The binder covers a largely helical surface of a MarR family winged helix-turn-helix transcriptional regulator from Pseudomonadota. Several target helices and the short loops beside them present a mixture of small, aromatic and charged side chains to this 64-residue, three-helix minibinder. All structures and binding effects described here come from computation, and none has been measured.

Target sequence: MHELFRLDGSGDQALESGPGASMTTAGAKPGKNQPSDADPMPLDVSMGYLIRRTFRALTDVLEDKLAEHKLSSSMWYFLRLLWEQDGKTQKELSHELGLTQPTTVAAMDNLERRGLIQRKRNVEDRRKINIYLTPAGKALKEEIQPFALQVNEIALRDLTRAEVETLRKLLQSINISVQRYWTDKP

Starting binder sequence: MSLAELEKAYKDLQKQFEEWKKKTKENGEEIDDKVFDYYFNRLKDIADHIEFFFGKEALEELLA

Structure prediction before any mutation:
């Protein structure tokens, strides 16, 4: 993961100015059989390249679906949590997503400006602020909550149930192998 | 990356994010959702990495 997923040391650039478009650009030159085998790890067999490209392709589909509702991916992550359980505190939302509270506050400001959430001070602990969906925020649930499943359905439609389960296990196994490398480091 | 390196990367990125938000506000501009999401998703990716490889307690200490 360290070398293979850093792509020139900069990490995920799908959301930066670099690749403004999907990695699935049609018309990418087909790989011709090279007369030389000098490259010991061509891109089409590199796990890091394949996983990064696949992640980018899935993310692009999700963002395309969200854009139809004028939503960003960050808005979607918070709305998912609130559709699951309305009234969570800003602190709870931050912890569930691994974000600082200033980051959560900024995202909540955006959702509130869009009329999708409202803030209420907690009656039992006035230091806490609970986040509630507005009627507009609740109404989006039926159209948007299934997007993660729809992205998976698009991506996995030609795979059997057994193949999908095997793929999940193999990806987890790769992550564990990489984790051992870091655990075994002095 | 070590835990310490991941924590530093998170903090550096968070600082860049805060500077960008401040400058956007000072210029009277609206928050650009694509730029917001760039920072948001990268921060979330580092947090997920810390939690997966080093555990939930390590992540909670970073965010405390």
């Amino acid at each position: 993961m360290h070398e293979l997923f850093r792509l020139d040391g900069s990490g995920d650039q799908a959301l930066e100015s670099g690749p403004g478009a999907s990695m699935t650009t049609a018309g990418a030159k087909p790989g011709k059989n090279q007369p030389s085998d000098a490259d010991p790890m061509p891109l089409d067999v590199s796990m890091g390249y394949l996983i990064r490209r696949t992640f980018r392709a899935l993310t692009d589909v999700l963002e395309d679906k969200l854009a139809e509702h004028k939503l960003s991916s960050s808005m979607w992550y918070f709305l998912r949590l609130l559709w699951e359980q309305d009234g969570k505190t800003q602190k709870e939302l931050s912890h569930e997503l691994g974000l600082t509270q200033p980051t959560t506050v900024a995202a909540m400001d955006n959702l509130e400006r869009r009329g999708l959430i409202q803030r209420k001070r907690n009656v039992e602990d006035r230091r806490k602020i609970n986040i509630y969906l507005t009627p507009a925020g609740k109404a989006l649930k039926e159209e948007i909550q299934p997007f993660a499943l729809q992205v998976n359905e698009i991506a996995l439609r030609d795979l059997t149930r057994a193949e999908v389960e095997t793929l999940r296990k193999l990806l987890q196994s790769i992550n564990i192998s990489v984790q051992r490398y870091w655990t075994d480091k002095p | 990356m070590s835990l310490a390196e991941l924590e530093k990367a998170y903090k550096d990125l968070q600082k860049q994010f805060e500077e960008w938000k401040k400058k956007t506000k000072e210029n009277g501009e609206e928050i650009d959702d694509k730029v917001f999401d760039y920072y948001f998703n990268r921060l979330k990716d580092i947090a997920d990495h810390i939690e997966f490889f080093f555990g939930k307690e390590a992540l909670e200490e970073l965010l405390a």

The binder's second helix makes most of the initial contacts. Its F36 rests on target S74, A106 and A107, and its F40 on target S74, Y77, F78 and L99, while its D33 and D37 make polar contacts nearby. The first helix meets target G98, T100 and T103. Each round mutates the best design so far, called the parent sequence, and is judged against it.

## Round 1: K21W

K21W leaves predicted binding essentially where it is. In the binder's first helix, K21 only grazes target P102, T103 and A106. The larger tryptophan lies against target A106 and D109, and the binder shifts so that its I31 meets target N110. The added packing brings no evident advantage, and the parent sequence is retained.

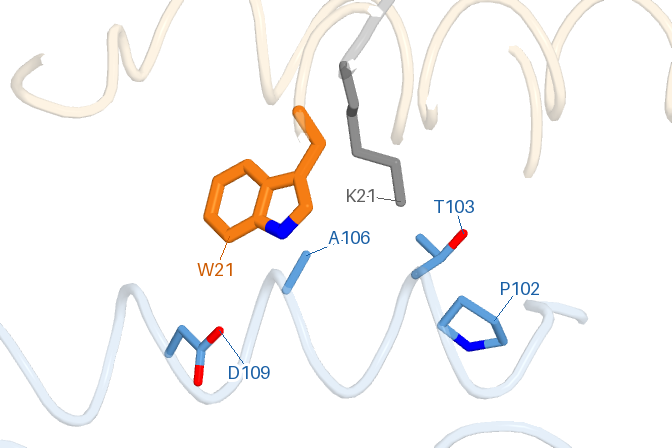
K21W is shown near target P102, T103, A106 and D109, with the old side chain gray, the new one orange and target residues blue. Each close-up shows one of several predicted models, with close polar atoms joined by dashes; the discussion ignores those that don't recur across predictions.

## Round 2: F53L

The F53L change seems to do little to predicted binding. In the second helix, the binder's F53 contacts target V178, whereas leucine, in a shifted pose, contacts target W182. One hydrophobic contact replaces another, suggesting that an aromatic ring is dispensable here. The mutation is not kept.

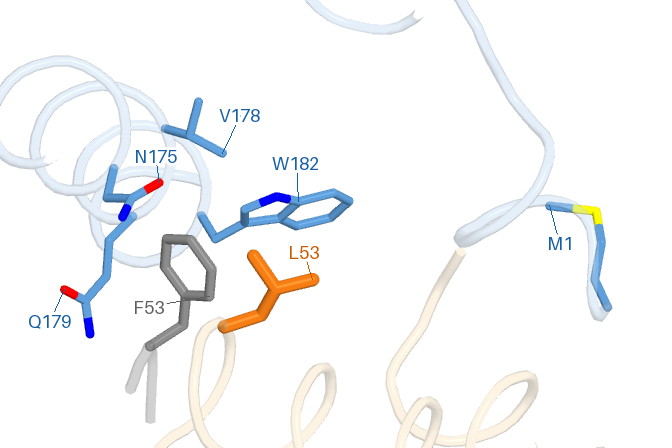
F53L is shown with target N175, V178, Q179 and W182.

## Round 3: D33N and F36H

With D33N and F36H together, predicted binding worsens greatly. Both positions lie in the binder's second helix, where D33 hydrogen-bonds to target N110 and forms a salt bridge with target R114, and F36 covers target S74, A106 and A107. The variant cannot be placed reliably, so its contacts are unknown. Asparagine removes the charge and histidine makes the ring smaller and more polar; either could be responsible. Both are discarded.

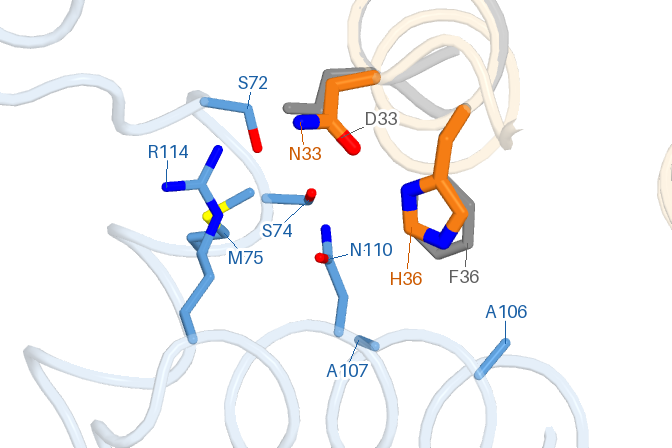
D33N and F36H are overlaid on the earlier pose, near target S74, A106, A107, N110 and R114.

## Round 4: K21D and A64D

The K21D and A64D variant is predicted to bind more tightly than the parent sequence. Neither aspartate makes much contact: D21 skims target A106, and D64, replacing a terminal alanine with no stable partner, just reaches target K91. The binder shifts, however, forming salt bridges from its K25 to target D109 and from its E30 to target R113, while its N41 loses a hydrogen bond to target S73. The benefit may therefore be indirect, arising from altered charge and placement, and cannot be assigned to either mutation alone. Both enter the parent sequence.

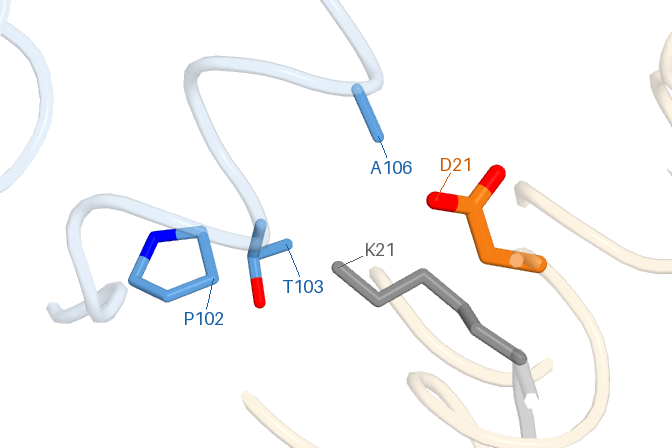
K21D is shown beside target P102, T103 and A106.

## Round 5: D37H and D45M

D37H and D45M push predicted binding sharply downward. In the second helix, the binder's D37 hydrogen-bonds to target S72, S73 and S74, including the S73 backbone, while its D45 has no consistent partner. No trustworthy pose emerges for the variant. A compact carboxylate suits a cluster of hydroxyl and backbone donors, so its loss is a plausible cause, although D45M may contribute. Neither is kept.

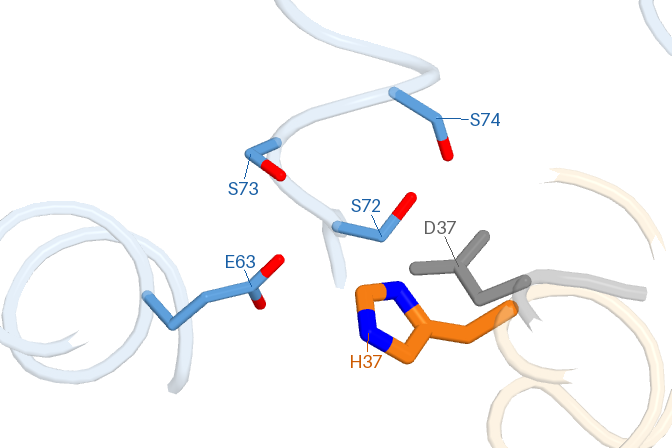
D37H is shown with target E63, S72, S73 and S74.

## Round 6: Y38F and L59A

The Y38F and L59A changes seem to hurt predicted binding severely. Binder position 38, in the second helix, has no lasting target contact with either ring, and shortening L59 in the third helix removes only a faint contact with target G98. The shifted binder even gains contacts, from its E18, D37 and N41 to target P102, S72 and S73, respectively. These contacts do not explain the decline, which might reflect weaker packing within the binder. The parent sequence stands.

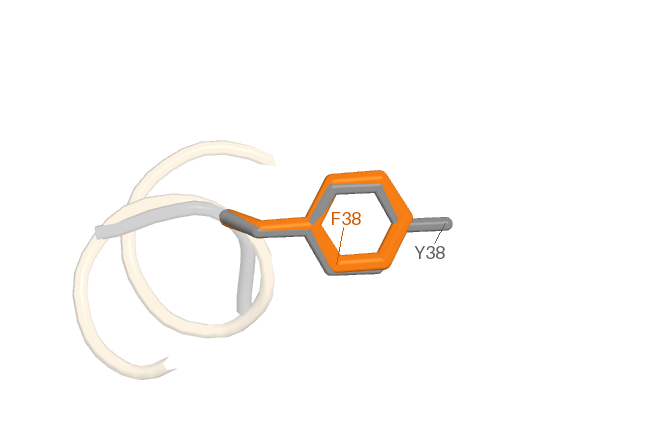
Y38F is shown with the old binder overlaid on the new pose and no target residue close enough to draw.

## Round 7: F36Y

With F36Y, predicted binding improves. The pose adjusts, but the ring in the binder's second helix still covers target S74, A106 and A107. It now also lies against target T103 and hydrogen-bonds to that residue's backbone. Tyrosine appears well suited because it preserves a broad face over small side chains while bringing a hydroxyl within reach of a polar partner. F36Y joins the parent sequence.

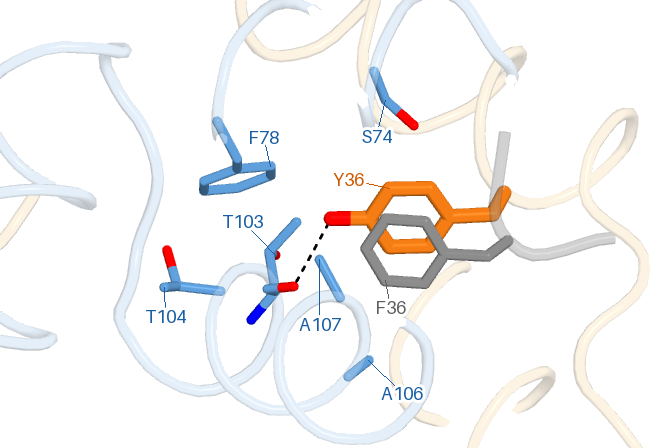
F36Y is shown among target S74, F78, T103, T104, A106 and A107.

## Round 8: K44R and F53K

The K44R and F53K variant is expected to bind more tightly than its parent. In the second helix, the binder's K44 rests on target Y77; arginine instead lies along target L97 and L99 and hydrogen-bonds to the L97 backbone. At binder position 53, phenylalanine touches target V178, Q179 and W182, but lysine retains only W182. The pose moves, and binder F52 leaves target N175. Arginine's long, donor-rich side chain offers a plausible explanation, though neither mutation is tested alone. Both are carried forward.

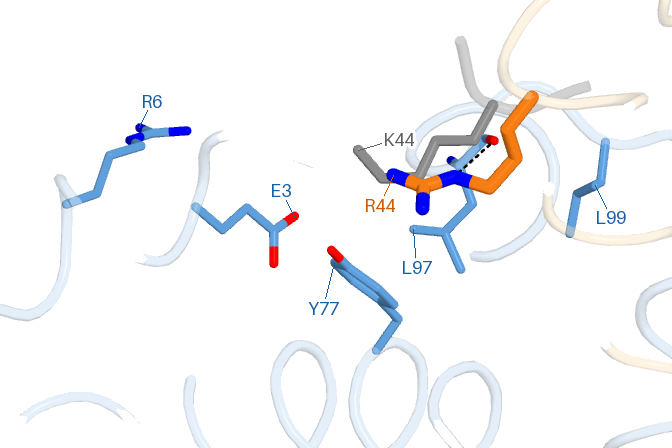
K44R is shown with target Y77, L97 and L99.

## Round 9: E30Y

E30Y moves predicted binding in neither direction appreciably. In the loop between the binder's first two helices, E30 by now simply packs against target R113, and tyrosine does the same in a shifted pose. A negative charge thus seems unnecessary here. The parent sequence keeps E30.

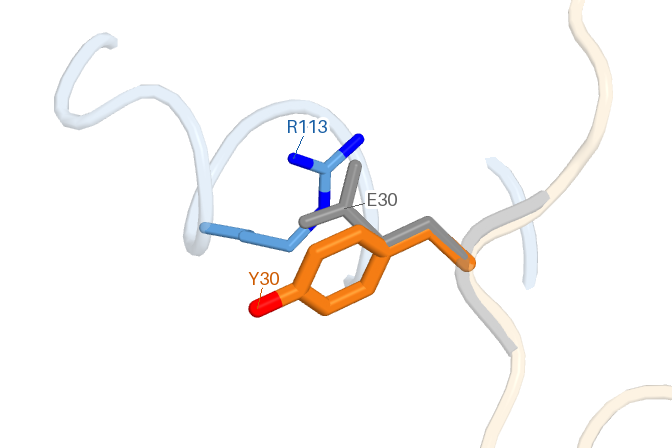
E30Y is shown beside target R113, with the old binder overlaid on the new pose.

## Round 10: L43N

The L43N change appears to weaken predicted binding. Both side chains, in the binder's second helix, only brush target G98, L99 and T103, yet the backbone of binder F52 loses its hydrogen bond to target Q179. The local contacts explain little; a polar amide may disturb hydrophobic packing that positions the helix. L43 is retained.

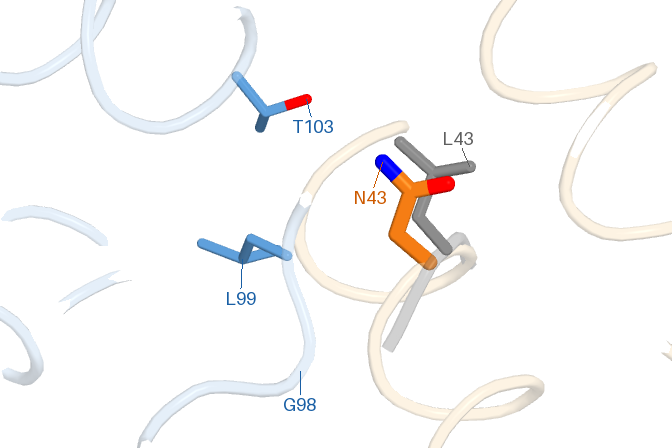
L43N is shown near target G98, L99 and T103.

## Round 11: E18D and D37F

For E18D combined with D37F, predicted binding worsens. The binder's E18, in the first helix, rests on target P102, which the shorter aspartate scarcely reaches. Binder D37 hydrogen-bonds to target S74 and the S73 backbone, whereas phenylalanine can only pack against them. As in round 5, a decline accompanies the loss of D37, suggesting a preference for its carboxylate, although a second mutation again clouds the inference. Both are dropped.

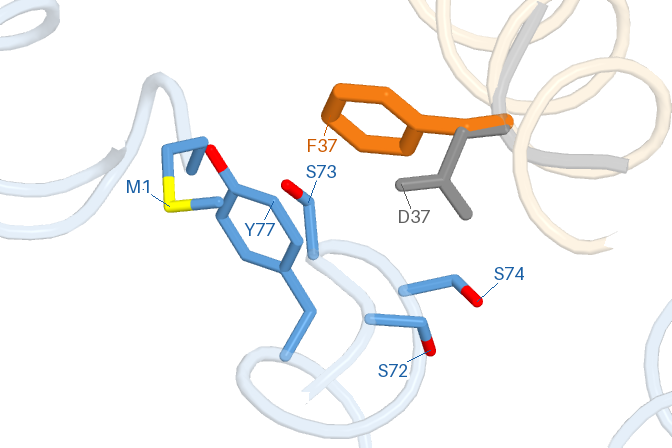
D37F is shown with target S72, S73, S74 and Y77.

## Round 12: R44H and A47K

The R44H and A47K variant is predicted to bind far more loosely than the parent sequence. Histidine still touches target L97 but loses arginine's backbone hydrogen bond and its contact with target L99. One turn along the binder's second helix, lysine replaces an alanine lying against target G98 and extends to target L97. Binder Y10 also loses its packing and hydrogen bond with target T100, and binder D33 leaves target S72. Shorter reach at 44, crowding at 47, or both may unsettle the interface. Neither mutation is kept.

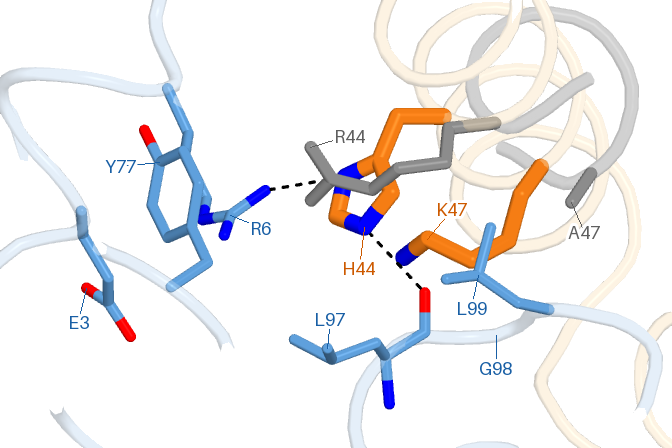
R44H and A47K are shown near target Y77, L97, G98 and L99.

## Round 13: Y36Q

Y36Q drives predicted binding steeply downward. The binder's Y36 packs against target S74, T103 and A107 and bonds to the T103 backbone; glutamine makes only glancing contacts with target S74, A106, A107 and N110. As the pose shifts, binder F40 leaves target Y77 for T103 and A107. Binder Q14 loses its hydrogen bond to target T103, and binder I31 its contact with target A106. A flexible polar chain apparently cannot replace the ring, and Y36 stays.

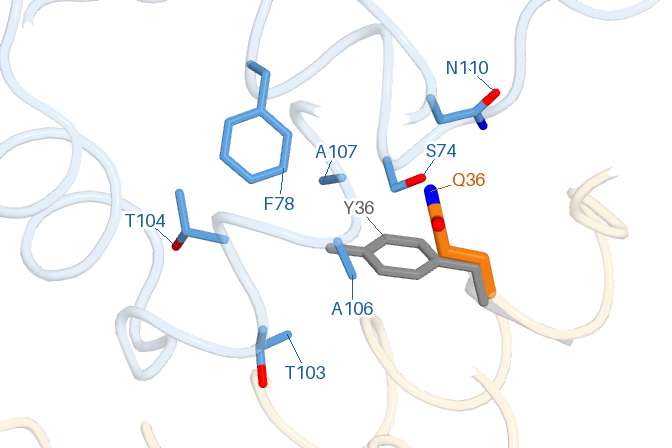
Y36Q is shown among target S74, T103, A106, A107 and N110.

## Round 14: L3K

The L3K change seems to make no real difference to predicted binding. Near the start of the binder's first helix, neither leucine nor lysine maintains contact with the target, which probably explains the tolerance. The parent sequence is unchanged.

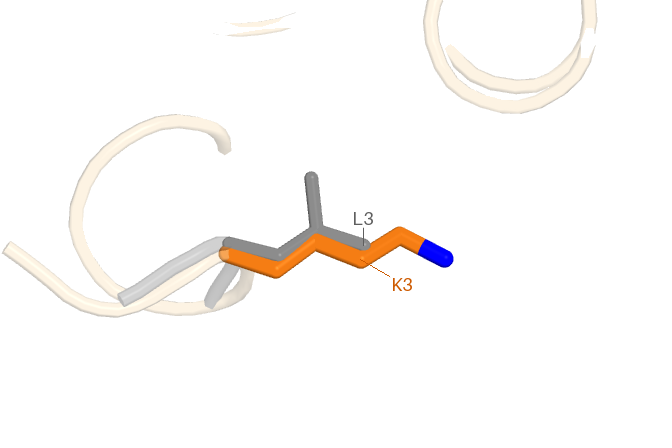
L3K is shown with the old binder overlaid on the new pose and no target residue near enough to appear.

## Round 15: Y36S

With Y36S, predicted binding worsens markedly. Serine keeps a hydroxyl but holds none of tyrosine's contacts with target S74, T103 and A107. The binder shifts, and its Q14 and I31 again lose target T103 and A106, respectively. The hydroxyl seems useful only on a side chain that fills the space and reaches the target backbone. Y36 is retained.

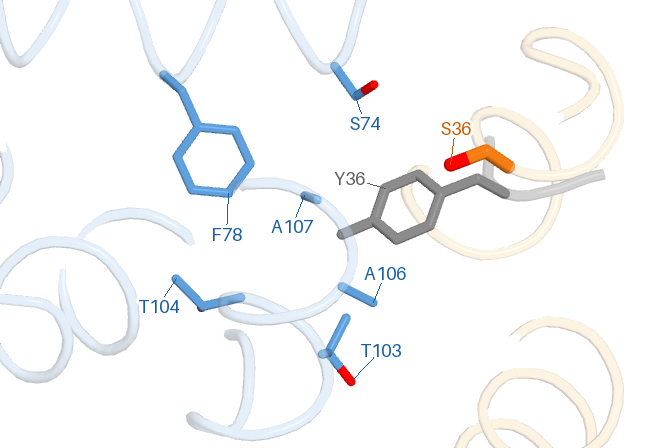
Y36S is shown with target S74, T103, A106 and A107.

## Round 16: D33E and A47S

The D33E and A47S variant is probably indistinguishable from its parent in predicted binding. Glutamate preserves binder D33's contacts with target S72, N110 and R114 and adds hydrogen bonds to S72. Serine stays against target G98 and bonds to its backbone. Binder Y36 gains target M75 and F78, and binder I31 trades target A106 for N110, but binder D37 loses its bond to the target S73 backbone. Gains may be offset by this loss and by the cost of stripping water from polar groups. Neither mutation is adopted.

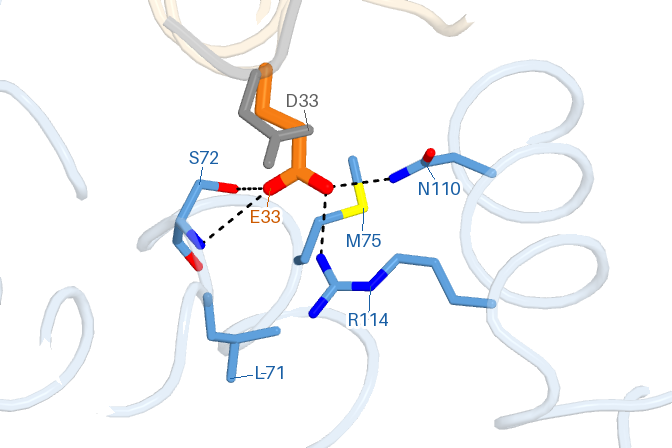
D33E is shown with target S72, M75, N110 and R114.

## The resulting design and the target's preferences

The best design is the round 8 variant, carrying K21D, F36Y, K44R, F53K and A64D. Its interface is modelled with confidence, and its predicted binding is far better than that of the starting design.

Final binder sequence: MSLAELEKAYKDLQKQFEEWDKKTKENGEEIDDKVYDYYFNRLRDIADHIEFKFGKEALEELLD

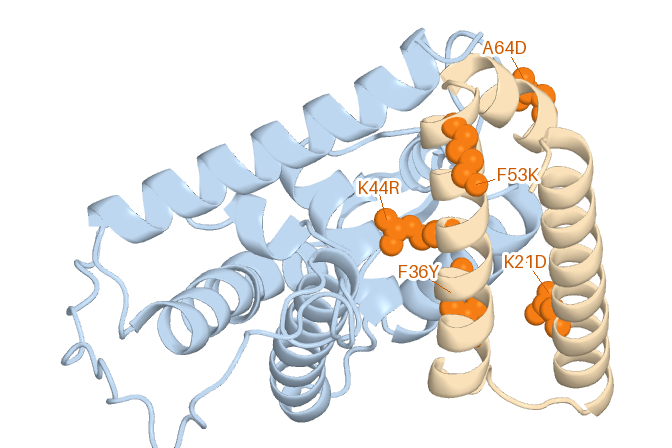
The final complex is shown with the target pale blue, the binder pale orange and side chains that differ from the start as orange spheres.

The predictions favor an interface built around the binder's second helix. The clearest preference is for a large aromatic residue at binder position 36, with tyrosine best among those tried, covering target S74, T103 and A107 and bonding to the T103 backbone. Binder position 43 fares better with leucine than with asparagine. Paired mutations suggest, less firmly, an acid at binder position 33 for target N110 and R114, aspartate at 37 for the target serines, arginine at 44 for the target L97 backbone, and a small residue at 47 against target G98.

Binder F40 on target Y77, F78 and L99, binder Y10 and Q14 around target T100 and T103, and binder F52 on target V178, Q179 and W182 also carry the modelled interface, although none is varied. Binder positions 3, 21, 30 and 53 appear more permissive. The predictions argue against replacing the ring at 36 with a small or flexible polar side chain, and caution against giving up the acids at 33 and 37, crowding 47, or assuming that residues with little target contact, such as binder Y38 and L59, can be changed freely.